# Minibinder variants against LYR motif-containing protein 2

The target is LYR motif-containing protein 2: MASSRLPPVTLTLKQFVRRQQVLLLYRRILQAIRQVPDDSDRKYLKDWAREEFKRNKSATEEDAIRMMITQGNMQLKVLEKTLALAKS

The starting binder is: NEEEKVKRKIAGVEKVAAEEIVKEKMDNKIKQGLEAILAELQAEAGDDPKLQDKIRKVKQLVLVYGPIVFMARLTITFFTKILKALRRELKALQ

Predicted starting complex, target first:
């Protein structure tokens, strides 16, 4: 019986952590989009986010994915901090 | 005092927004450059393993720059809406 040559059922710890980080980033983005007041802007951004992260599922290079997660988390921190300041 | 508080918020958001606009332009330029490099490599490559390896690596960068460009646009969208709301609030206080 031939052994599987596909990725193992269980991801490596590093692969699992990266997958969770991408999913968390995506969830935080969707939550931020909910705060955009205009319905057409929300729909546009949500659809665009979905397509970009759908494409990103085929990314396999660890360093490239890590760069994206780092950039995304930094961007969200800037956004969240500025939103908090604006609220008084 | 309320007027000055709103003015400080506007100035702060404007500064961050200007930085984010520069970042978005840079990210778009990088993505477009990577796409152009990819097209050039694909036109040349044939079966050359060194060029195919480079194609694979550049494809990965193009893939991750999608969400990066999106995040920059999302940020600018928020700051534009925040500024509009703050400017409206300032006008109401004057």
């Amino acid at each position: 019986m031939a052994s599987s040559r596909l990725p193992p059922v269980t991801l490596t710890l590093k692969q699992f952590v990266r997958r969770q980080q991408v999913l968390l980033l995506y969830r935080r983005i969707l939550q931020a989009i909910r705060q955009v007041p205009d319905d057409s802007d929300r729909k546009y951004l949500k659809d665009w986010a979905r397509e970009e992260f759908k494409r990103n599922k085929s990314a396999t290079e660890e360093d490239a994915i890590r760069m994206m997660i780092t950039q995304g988390n930094m961007q969200l921190k800037v956004l969240e901090k500025t939103l908090a300041l604006a609220k008084s | 005092n309320e007027e000055e508080k709103v003015k400080r918020k506007i100035a702060g958001v404007e500064k961050v927004a200007a930085e984010e606009i520069v970042k978005e332009k840079m990210d778009n330029k990088i993505k477009q450059g990577l796409e152009a490099i990819l097209a050039e490599l694909q036109a040349e490559a044939g079966d050359d393993p060194k060029l195919q390896d480079k194609i694979r690596k550049v494809k990965q960068l193009v893939l991750v720059y999608g969400p990066i460009v999106f995040m920059a646009r999302l940020t600018i969208t928020f700051f534009t809406k925040i500024l509009k709301a703050l400017r409206r609030e300032l006008k109401a206080l004057q």

All structures here are computer models, and every effect on binding is predicted from them rather than measured.

## E20T and F78I

Problem: In the starting binder, Glu20 in helix 1 hydrogen-bonds to target Gln75, and Phe78 in helix 2 lies against target Ala32, Gln35, Val36, Leu79 and Leu83. Which way does affinity move with E20T and F78I?

Solution: Upward, in the prediction. Binder Thr20 hardly reaches target Gln75, while Ile78 keeps all the ring's partners except Gln35. A compact aliphatic side chain may suit this largely nonpolar patch, but neither replacement is tested alone. This mutant becomes the parent sequence, the baseline for further comparison.

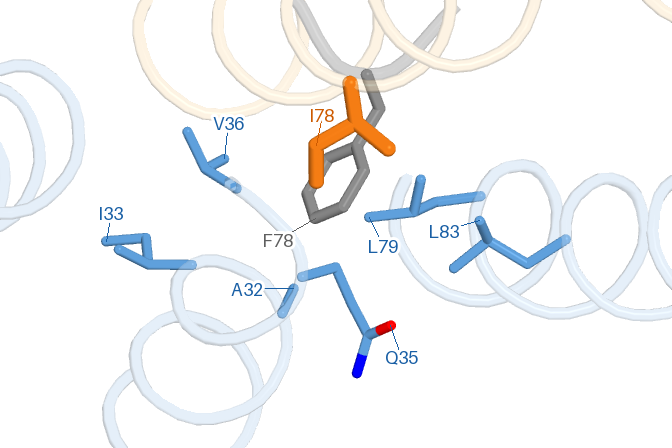
F78I, with the old side chain in gray, the new in orange, and target residues including Val36, Leu79 and Leu83 in blue. Only one of the repeated predictions is pictured each time, with dashes for its possible hydrogen bonds; some don't hold up in repeat predictions, and the text doesn't count them.

## F70I

Problem: Phe70, in binder helix 2, contacts target Ile29, Leu45, Trp48 and Ala49. Does the binder attach better after F70I?

Solution: No, it is predicted to attach less well. Ile70 reaches only target Trp48 and Ala49, so it probably fills less of this hydrophobic site. The parent sequence stands.

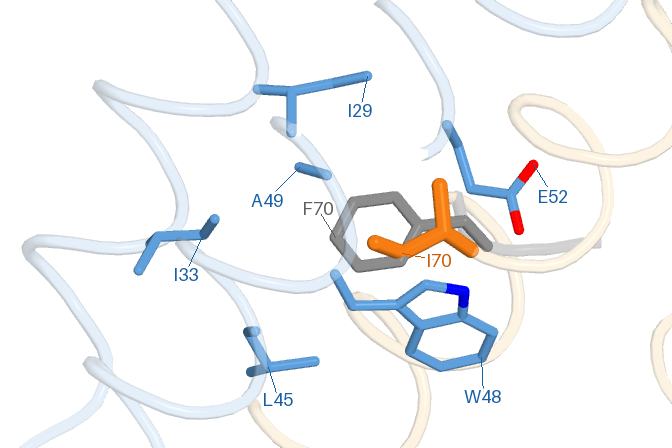
F70I beside target Ile29, Leu45, Trp48 and Ala49.

## L63Y

Problem: Leu63, in binder helix 2, touches target Arg55, Ser58 and Ala59, and its backbone hydrogen-bonds to target Asn56. Is binding impaired by L63Y?

Solution: No, predicted binding is preserved. Tyr63 retains only target Ser58 and Ala59, suggesting that the other contacts are dispensable. The replacement is not kept.

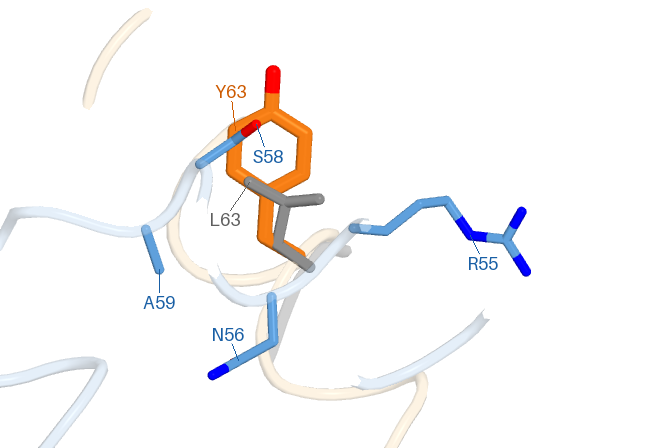
L63Y near target Arg55, Asn56, Ser58 and Ala59.

## K9S

Problem: Lys9, in binder helix 1, hydrogen-bonds to the backbone of target Ser88. Where does K9S take the affinity?

Solution: Nowhere; the computed affinity stays about level. The short serine only grazes target Leu85 and Ala86. A bond to the target's chain end, which may be mobile, seems worth little. Lys9 remains.

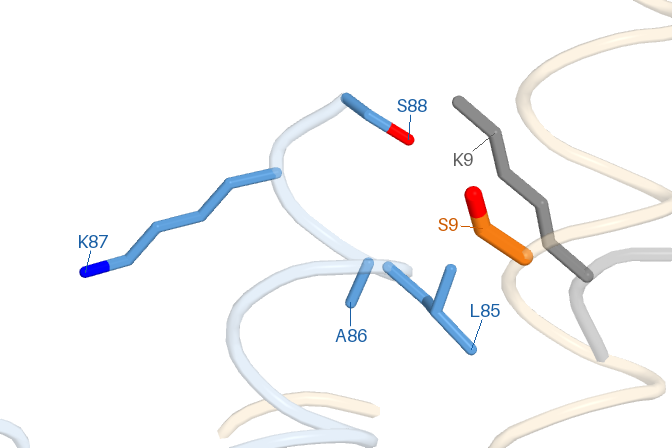
K9S with target Leu85, Ala86 and Ser88.

## T75H

Problem: Thr75, in binder helix 2, hydrogen-bonds to target Gln75 and touches target Leu79. Does T75H make the binder hold on better?

Solution: No, it is expected to hold about as before. His75 contacts both target residues and bonds to the backbone of Gln75, apparently an even trade. The parent sequence keeps threonine.

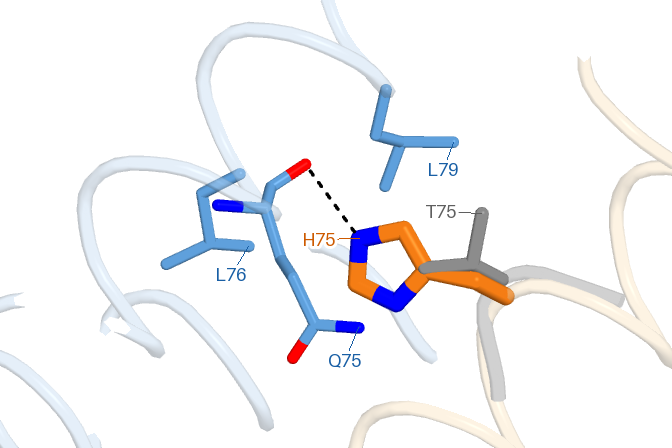
T75H against target Gln75, Leu76 and Leu79.

## K9R

Problem: Binder Lys9 donates a hydrogen bond to the target's Ser88 backbone. Does K9R impair binding?

Solution: No, modelled binding is maintained. Arginine keeps the charge and the bond, and also rests on target Ala86. Since serine does equally well, this position probably contributes little. The replacement is set aside.

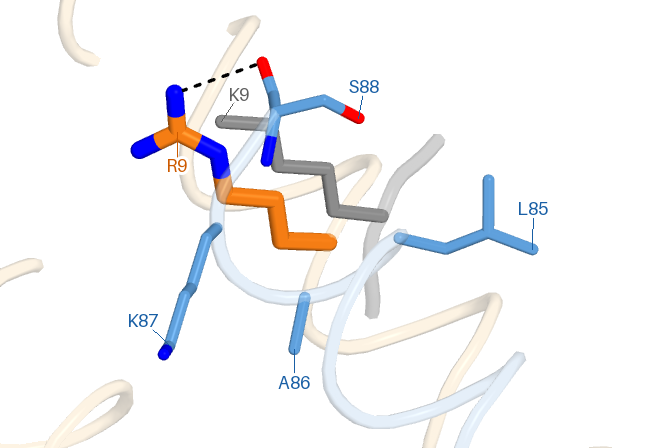
K9R alongside target Ala86 and Ser88.

## A72S

Problem: Ala72, in binder helix 2, only brushes target Gln75. In which direction does affinity move with A72S?

Solution: In neither, according to the prediction. Ser72 gains a hydrogen bond to target Gln75, which may merely repay the cost of taking both polar groups out of water. Alanine stays.

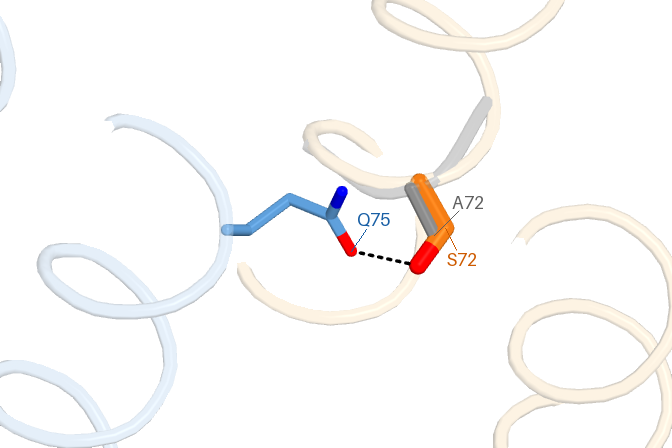
A72S facing target Gln75.

## V16Q

Problem: Val16, in binder helix 1, scarcely reaches target Val78 and Thr82. Does the binder attach better after V16Q?

Solution: Yes, it is predicted to attach better. Gln16 settles against target Thr82, and binder Lys9 gains a hydrogen bond to the backbone of target Ala86. The longer side chain plausibly spans a gap that valine leaves open. This mutant becomes the parent sequence.

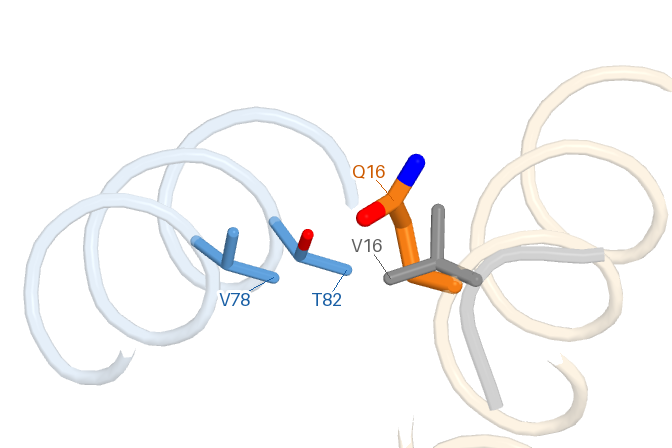
V16Q near target Val78 and Thr82.

## I68P and F70W

Problem: In binder helix 2, Ile68 touches target Met68 and Gln71, while Phe70 meets target Ile29, Leu45, Trp48 and Ala49. Is binding impaired by I68P together with F70W?

Solution: Yes, predicted binding is impaired, and the binder shifts on the target. Pro68 keeps only target Met68, while Trp70 contacts target Ile29, Glu52 and Phe53. Proline may distort the helix, or tryptophan may be too bulky; this mutant cannot separate the two. Neither replacement is kept.

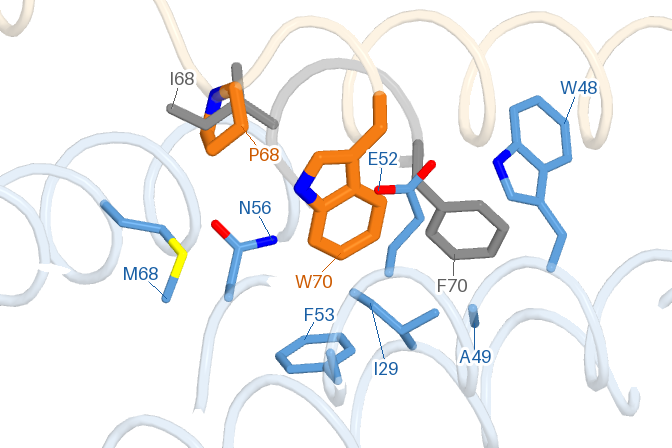
I68P and F70W with target Ile29, Trp48, Glu52, Phe53 and Met68.

## P67F

Problem: Pro67, in binder helix 2, sits against target Glu52, Phe53, Asn56 and Met68. Which way does P67F move the affinity?

Solution: Upward, as computed. Phe67 contacts target Phe53, Asn56 and Met68, and binder Leu61 and Val64 now reach target Met67. The ring likely suits its aromatic and sulfur-containing neighbours, and removing proline may also steady the helix. This mutant is the new parent sequence.

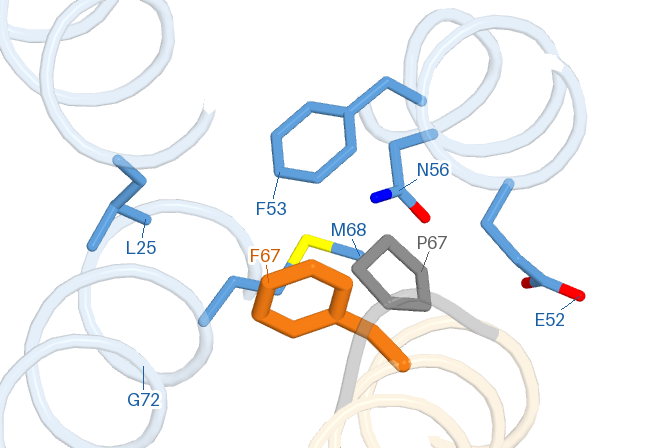
P67F among target Glu52, Phe53, Asn56 and Met68.

## L63Q

Problem: Binder Leu63 now rests only on target Ser58. Is attachment better after L63Q?

Solution: No, it is predicted to be much as before. Gln63 touches target Ala59 instead. This spot beside a target loop apparently has no need for a hydrophobic side chain. Leucine is retained.

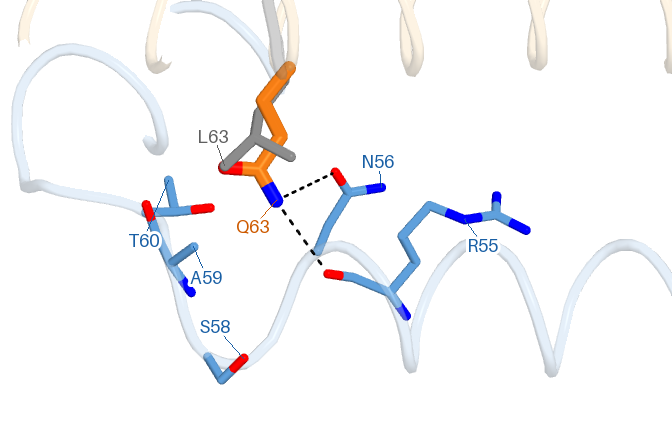
L63Q beside target Ser58, Ala59 and Thr60.

## L74I

Problem: Leu74, in binder helix 2, contacts target Ile29 and Trp48. Does binding suffer with L74I?

Solution: No, it is preserved in the model. Ile74 keeps target Trp48 and exchanges Ile29 for Leu45, so the two isomers seem to cover this nonpolar surface comparably. The parent sequence is unchanged.

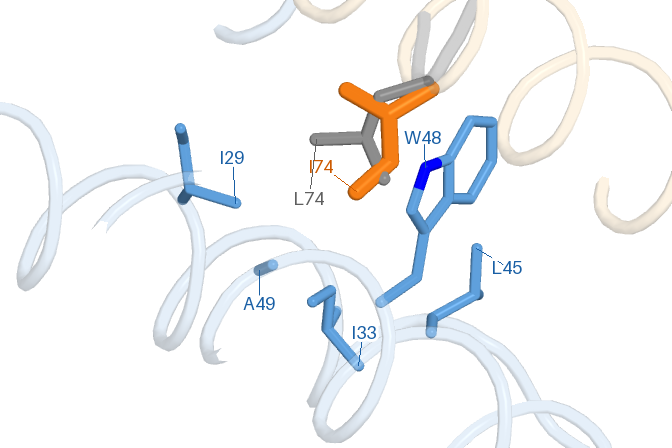
L74I against target Ile29, Leu45 and Trp48.

## I68S

Problem: Binder Ile68 now leans on target Gln71 alone. Where does the affinity go with I68S?

Solution: The predicted affinity stays roughly put. Ser68 still touches target Gln71 and hydrogen-bonds to it, and binder Lys23 also bonds to that glutamine. These polar contacts may offset the lost bulk. The replacement is not carried forward.

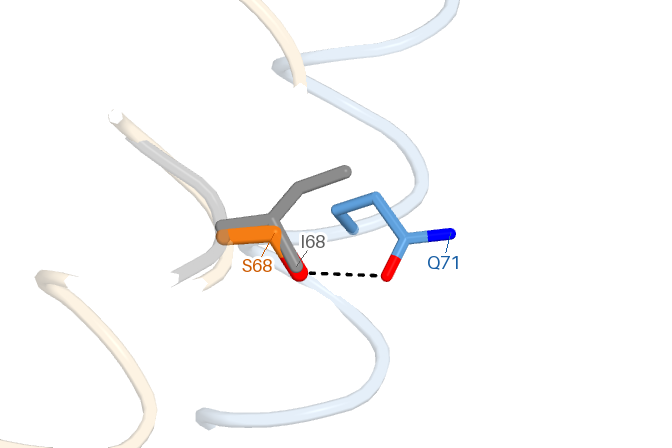
I68S next to target Gln71.

## A72N and K81N

Problem: In binder helix 2, Ala72 grazes target Gln75, while Lys81 touches target Val36 and forms a salt bridge with target Asp41. Does the binder attach better with A72N and K81N?

Solution: No, it is expected to attach less well. Asn72 hydrogen-bonds to target Gln75, Asn81 keeps only target Val36, and nearby hydrophobic contacts rearrange. Because a similar bond from serine at binder position 72 is harmless, the lost salt bridge is the likelier cause, though neither replacement is isolated. Both are dropped.

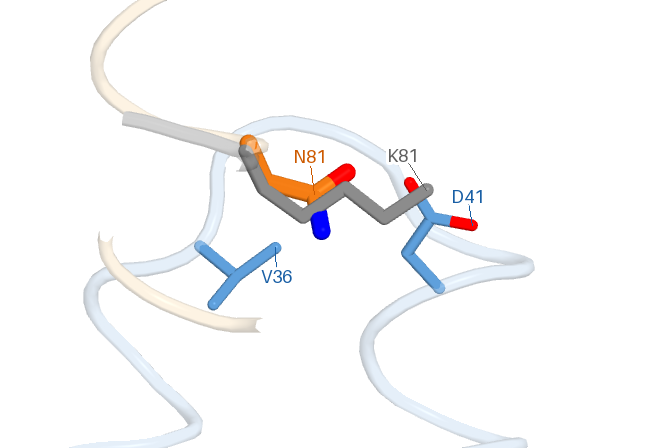
K81N with target Val36 and Asp41.

## L63F

Problem: Binder Leu63 has target Ser58 as its sole partner. Is binding weakened by L63F?

Solution: No, computed binding is about the same. Phe63 spreads over target Arg55, Asn56, Ser58, Ala59 and Met68, and the contacts do not explain why this brings no gain. The parent sequence keeps leucine.

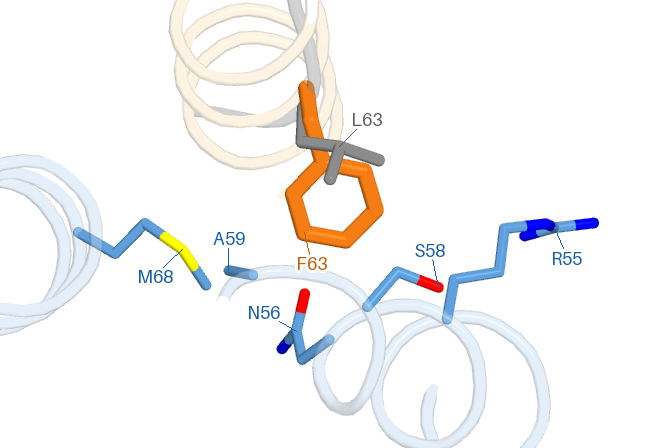
L63F among target Arg55, Asn56, Ser58, Ala59 and Met68.

## F79L

Problem: Phe79, in binder helix 2, lies against target Leu79 and Thr82. Which direction does affinity take with F79L?

Solution: Neither; it is predicted to hold about steady. Leucine reaches the same target residues, suggesting that an aromatic ring is unnecessary here. The replacement is not adopted.

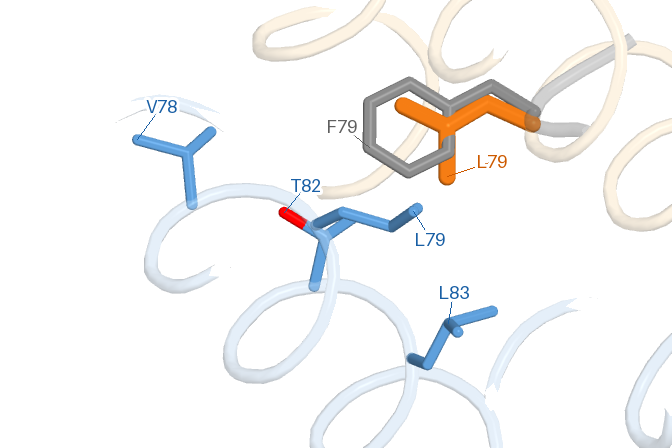
F79L facing target Leu79 and Thr82.

## What the target wants from a binder

The best design carries V16Q, E20T, P67F and F78I, and its predicted binding is far better than that of the starting binder: NEEEKVKRKIAGVEKQAAETIVKEKMDNKIKQGLEAILAELQAEAGDDPKLQDKIRKVKQLVLVYGFIVFMARLTITIFTKILKALRRELKALQ

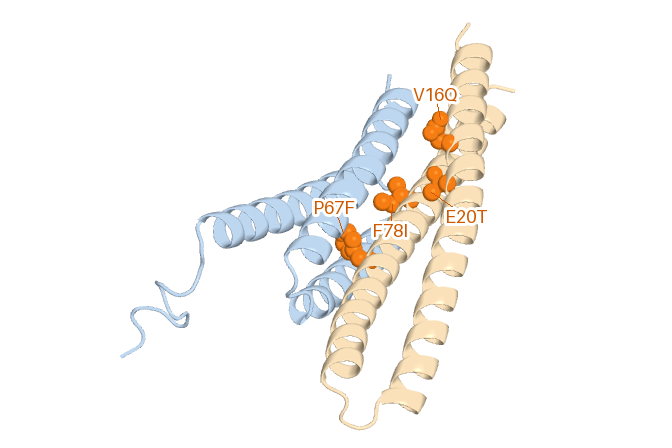
The whole final complex, with the target in pale blue, the binder in pale orange, and side chains that differ from the start as orange spheres.

Binder helix 2 carries most of this confidently modelled interface. The predictions favor phenylalanine at binder position 67, against target Phe53 and Met68, and at position 70, against target Trp48 and Ala49. Binder Val64, Met71, Leu74, Ile78, Phe79 and Ile82 extend the hydrophobic face, with isoleucine tolerated at 74 and leucine at 79. Ile78 is supported only together with Thr20.

Among polar binder residues, the predictions favor Gln16 reaching target Thr82 and, less certainly, a positive charge at position 81 opposite target Asp41. Binder positions 9 and 63 accept varied side chains, and new hydrogen bonds from 68, 72 or 75 bring no clear gain. The predictions argue against shrinking binder Phe70 to isoleucine, combining a helix proline at 68 with tryptophan at 70, and placing asparagines at both 72 and 81.